The target is a bacterial HTH arsR-type domain-containing protein.

Target sequence: MQIKAMASEVRMSVLRHLADAKKHFGHQWSADPEEFGVCMTLIAEAMDISQPTVSRHLDILKQAGFITVRKHQKWSYCKRDEAVIQDYLAWLQQQLSATA

Starting antibody Fv, with heavy (HC) and light (LC) chains each numbered sequentially: VH: QVQLQQSGPELVKPGVSVKISCKASGYTFTDYEIYWVKQRPGQGLEWIGWIYPGDGDTKYNEKFKGKATLTADTSSSTASMQLSSLTSEDSAVYFCARPQLTRSSYWGQGTSVTVSS VL: DIVLTQSPASLAVSLGQRATISCRASESLSYYGYNYLNWYQQKPGQPPKLLIYRNSNLLSGIPARFSGSGSRTDFTLTINPVEADDVATYYCQQNFWGILTFGSGTKLEIK

Folding the sequences together gives this model.
């Protein structure tokens, strides 16, 4: 599940943009993009894709545990789960290391 | 550079089926829906449906349910549309497209289908 | 379903004059403060070409004589001044929720 979630240029770009949410989404007026998360509409703008398309990608990332989704009024806000991402990176490094 | 290359023109008789292909290149095929659009001679643009190659999910304009069937082959990065039970009303140019929300819009060159007796 | 009502159906304009094309949406296209209405140009035998996205943003390579304005449900494409290369059919378009909707089109001709 996690490997398949990473097999996408769009999903990797989402995770990279969310890693520096202040830089990429500092114009978000409804909530602090770092503390509260980034609105799905703004993520769709950054990726240049429609709302259903971004929703599919975000659901894949959420099911893999790489992001959490928080609803506020009528909008969904996405935030990286840094613990899950770090665990995945540590696992990946261990699997791909050449010699112990 | 994103490219959508469609199959060539079709001249067919009423009552048969035809399959139009759209080969995608220059991007991750499974990341984006492919939309299909109909345009009759001298008429406007009419949405048929889309397919998401990542999981095969589809959505159709109700007008085209039963007329159009959308498929995708991820091994060849090719989306296809089959039109069934052709009539003169189906004579049109058909486009595949990857419309973006904002800065970019990618369209195939169009495939002419002519249904004549 | 969102309906885009475009007017006029055809328009004849002298070279150097202003052309104005209207598009009305059956529902607001304003989401998060942005207006998600696009304008396309189509010449015979060619696929549609994107001119303007999100109401007023001119795509790279499109001449500055094209402009978009409006908000929510009422939108306008303006071509000023009209040149011979602008003979085409113009469509307003939206797909914010994944249903692709086009206006009926406006044929622009030089008189």

All structures and effects on binding are computed predictions, not measurements.

Q: What does HC D31N/E33Q/S104T do to the starting design?

A: Predicted binding is greatly reduced. HC Asp31 normally hydrogen-bonds to target Ser8 and the backbone of Glu9 and Val10. HC Glu33 forms a salt bridge with target Arg56, while HC Ser104 only grazes target Asp48. The candidate cannot be placed reliably. Neutralizing the two acids is a plausible cause, but no substitution is isolated.

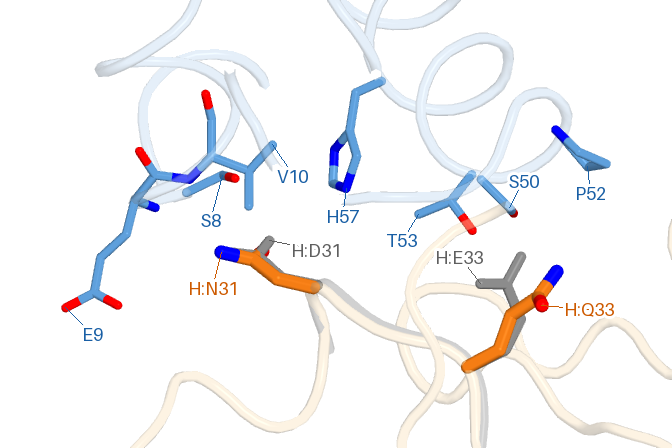
HC D31N/E33Q is overlaid on the earlier pose near target Ser8, Val10 and Thr53, with old side chains gray, new ones orange and target residues blue. Each close-up shows one of several predicted models, with close polar atoms joined by dashes; the description keeps to bonds found in a majority of the models.

Q: How does HC D31Y fare?

A: Computed binding falls sharply, and the pose becomes uncertain. A bulky ring probably cannot reproduce the small carboxylate's hydrogen bonds along target Ser8 to Val10.

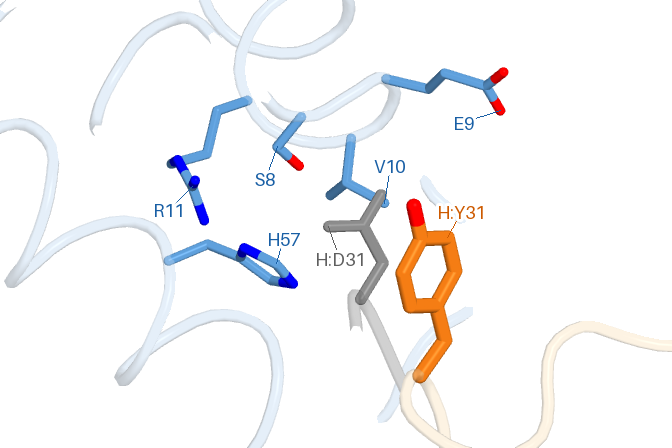
HC D31Y is shown beside target Ser8, Glu9, Val10 and His57.

Q: What follows from HC S104R in CDR-H3?

A: Predicted binding is essentially unchanged, so the starting design remains the incumbent, the best so far. HC Arg104 hydrogen-bonds to target Asp48, but through its backbone, which requires no arginine. Contacts gained elsewhere bring no clear advantage.

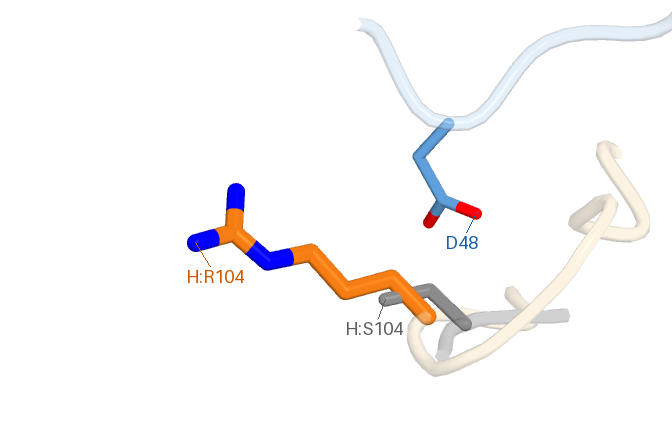
HC S104R is shown with target Asp48.

Q: What about HC Y52L/D57Q with LC Y34F?

A: Computed binding stays about level, and the candidate is set aside. HC Leu52 rests against target Arg56 as tyrosine did, and LC Phe34 remains peripheral. Salt bridges to target Arg56 disappear at HC positions 57 and 33; the contacts do not explain why this costs so little.

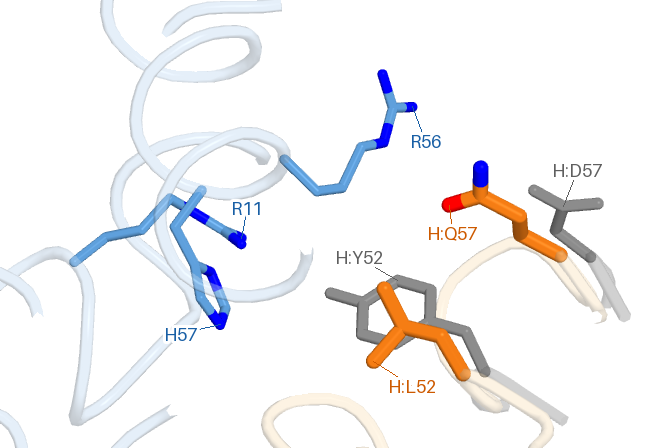
HC Y52L/D57Q is shown near target Arg11, Arg56 and His57.

Q: What happens with HC Y52K in CDR-H2?

A: Predicted binding is much reduced, with no dependable pose. The tyrosine lay against target Arg56, so lysine likely brings two positive charges together.

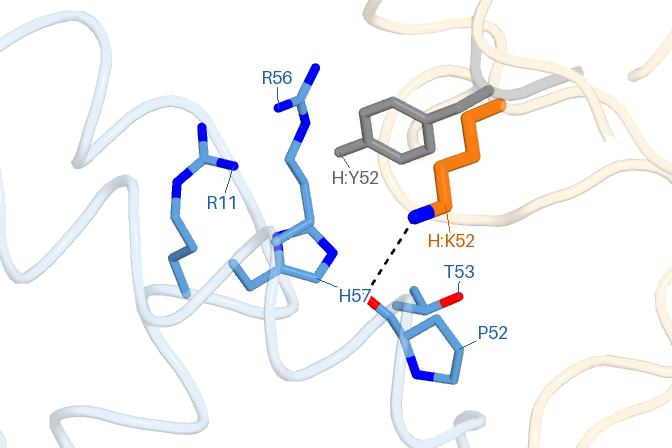
HC Y52K is shown near target Arg11, Thr53 and Arg56.

Q: How does LC Y32E/Y36L/F96L compare with the incumbent?

A: Computed binding drops steeply. LC Tyr32 had nestled among target Trp29, Ser30, Cys39, Thr41, Leu42 and Trp75. LC Tyr36 had hydrogen-bonded to target Glu45, and LC Phe96 had covered target Thr41 and Gln51. Losing three rings probably strips away too much packing, although the candidate's placement is uncertain and their contributions cannot be separated.

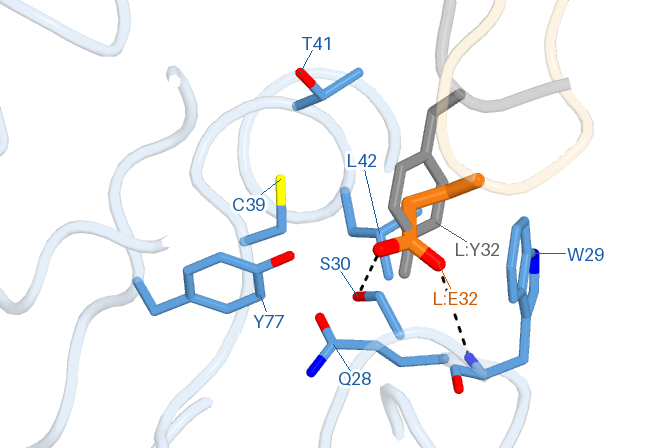
LC Y32E is shown among target Trp29, Ser30, Cys39 and Leu42.

Q: What is the effect of HC Y52F?

A: Predicted binding is improved, making this candidate the incumbent. The ring still lies against target Arg56, now without its hydroxyl. This site seems to suit a nonpolar side chain, consistent with tolerated leucine and disfavored lysine, though the unchanged local contact leaves the gain unexplained.

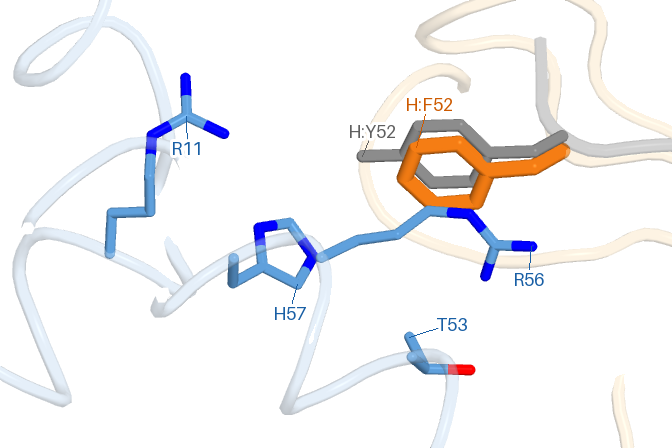
HC Y52F is shown beside target Thr53, Arg56 and His57.

Q: Where does HC D31A/E33M/F52Y lead?

A: Computed binding goes far down, and no trustworthy pose emerges. Besides undoing the previous gain, the candidate removes the carboxylates that engage target Ser8, Thr53 and Arg56. This again suggests that those acids matter, without isolating either.

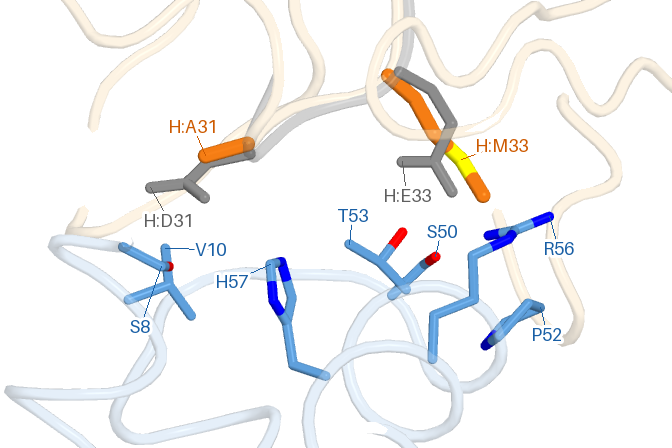
HC D31A/E33M is overlaid on the earlier pose near target Ser8, Thr53 and Arg56.

Q: What does LC Y36D do in CDR-L1?

A: It greatly reduces predicted binding. Tyrosine's hydrogen bond to target Glu45 gives way to a negative charge beside that same glutamate, making repulsion a likely cause. The backbone hydrogen bond between LC Phe96 and target Gln51 also disappears.

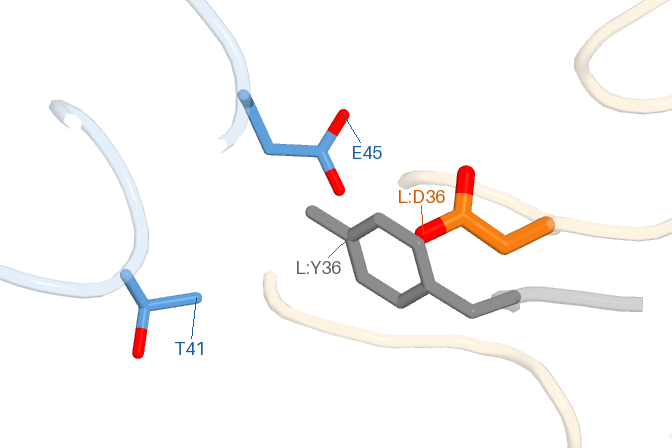
LC Y36D is shown with target Thr41 and Glu45.

Q: How does HC L101R with LC Y32D/Y34N turn out?

A: Computed binding goes down markedly. HC Arg101 hydrogen-bonds to target Gln51 and the Ile49 backbone but gives up leucine's contacts with target Asp48. LC Asp32 merely brushes target Trp29 and Leu42, where tyrosine packed closely, and LC Asn34 makes no lasting contact. Lost packing at LC position 32 is a reasonable suspect, though not tested alone.

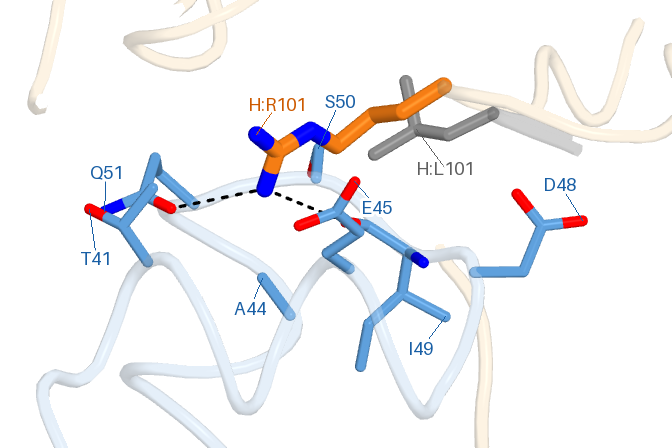
HC L101R is shown near target Asp48, Ile49, Ser50 and Gln51.

Q: What results from LC Y31D?

A: Computed binding goes up, and the substitution joins HC Y52F in the incumbent. The tyrosine had no consistent partner, whereas aspartate hydrogen-bonds to target Thr41, Gln51 and Trp75. A short acceptor appears to fit this cluster of donors, outweighing contacts lost by LC Phe96.

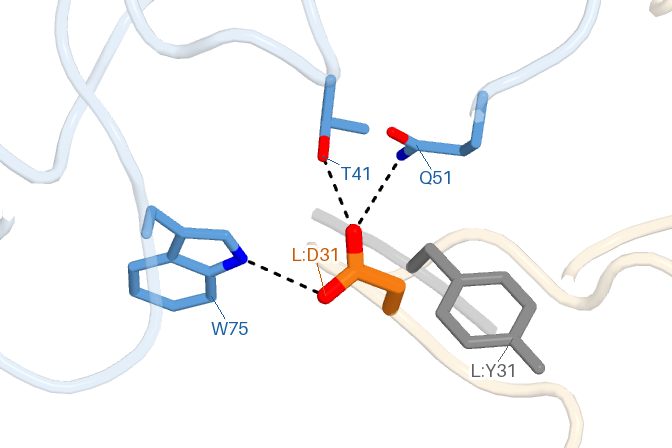
LC Y31D is shown with target Thr41, Gln51 and Trp75.

Q: How does the design respond to HC E33D?

A: Predicted binding is reduced. The shorter acid keeps its hydrogen bond to target Thr53 and its salt bridge with Arg56, but no longer packs against Thr53. HC Asp55 also loses its bridge to target Arg56. Shorter reach may loosen this region in the present background.

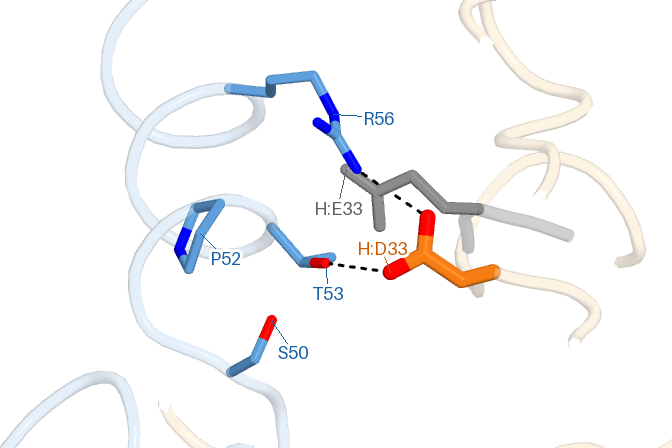
HC E33D is shown beside target Thr53 and Arg56.

Q: What comes of HC L101M?

A: Predicted binding is about the same, so leucine stays. Methionine retains contact with target Ile49 and Ser50 but not Ala44 or Glu45, suggesting some latitude in hydrophobic shape.

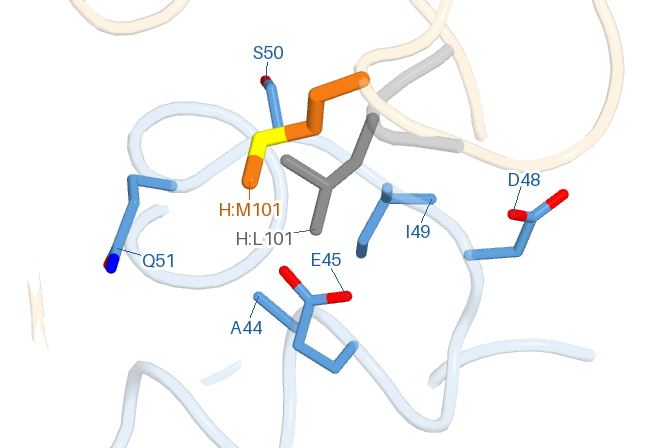
HC L101M is shown near target Ala44, Glu45, Ile49 and Ser50.

Q: What does HC E33D/Q100G with LC Y32M produce?

A: Predicted binding is improved, and all three substitutions enter the incumbent. LC Met32 loses tyrosine's hydrogen bonds to target Ser30 but preserves packing against Trp29, Cys39, Thr41, Leu42 and Trp75. HC Gly100 removes a little-used side chain, and neighboring HC Leu101 gains backbone hydrogen bonding to target Asp48, perhaps because the loop can adjust. HC Asp33, unfavorable alone, now packs against target Thr53. The gain can be assigned only to the combination.

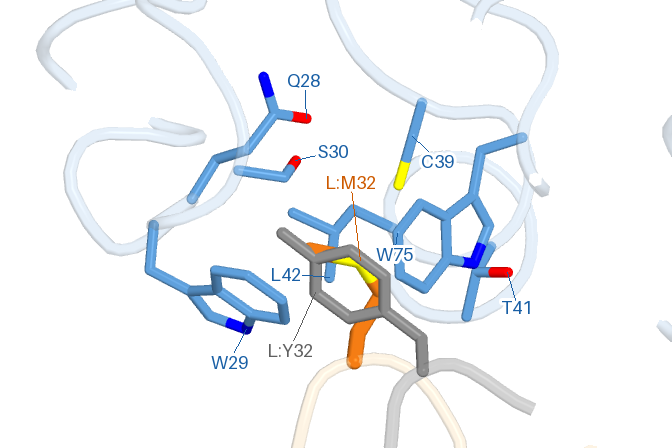
LC Y32M is shown among target Trp29, Cys39, Leu42 and Trp75.

Q: How does HC Y32I perform in CDR-H1?

A: Computed binding goes down. Tyrosine spans target Val10 and Ile49, whereas isoleucine reaches only Ile49, and HC Asp33 and HC Phe52 lose their packing against target Thr53. The ring's breadth probably helps seat the heavy chain.

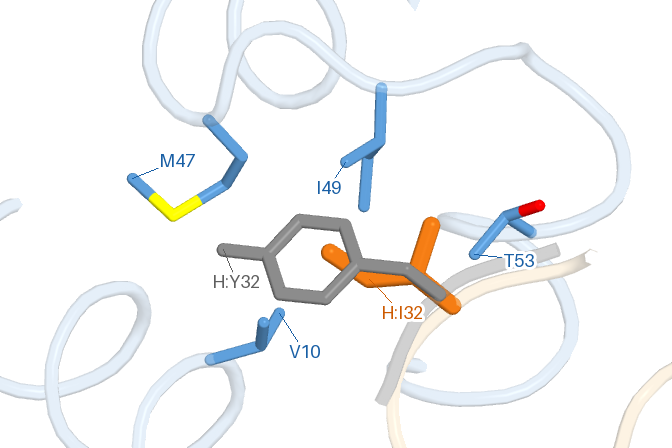
HC Y32I is shown near target Val10, Ile49 and Thr53.

The best design carries HC E33D/Y52F/Q100G and LC Y31D/Y32M, and its predicted binding is greatly improved over the start, with a confidently modelled interface.

Final sequence: VH: QVQLQQSGPELVKPGVSVKISCKASGYTFTDYDIYWVKQRPGQGLEWIGWIFPGDGDTKYNEKFKGKATLTADTSSSTASMQLSSLTSEDSAVYFCARPGLTRSSYWGQGTSVTVSS VL: DIVLTQSPASLAVSLGQRATISCRASESLSDMGYNYLNWYQQKPGQPPKLLIYRNSNLLSGIPARFSGSGSRTDFTLTINPVEADDVATYYCQQNFWGILTFGSGTKLEIK

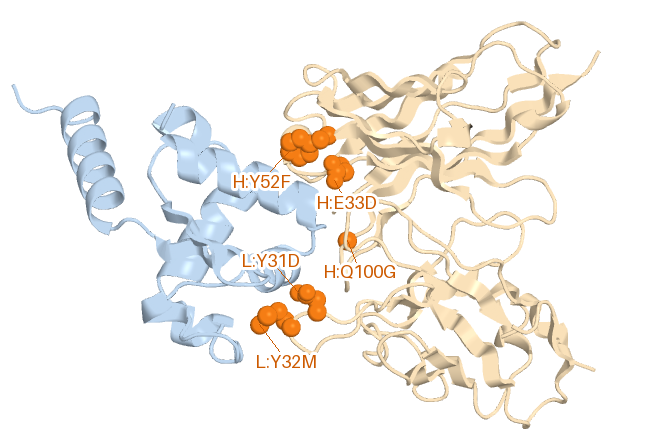
The final complex shows the target in pale blue and the binder in pale orange, with substituted side chains as orange spheres.

Against this target, the predictions favor precisely placed acids: HC Asp31 at target Ser8 to Val10, an acid at HC position 33 facing target Thr53 and Arg56, and LC Asp31 beside target Thr41 and Trp75. They also favor HC Tyr32 across target Val10 and Ile49, HC Phe52 against target Arg56, leucine or methionine at HC position 101, and a large uncharged side chain at LC position 32. CDR-H3 holds target Asp48 largely through its backbone, while LC Tyr36 and LC Arg54 engage target Glu45.

The predictions argue against a bulky ring at HC position 31, lysine at HC position 52 and an acid at LC position 36. Less directly, from combined substitutions, they discourage an acid at LC position 32 and neutralizing HC positions 31 and 33 together.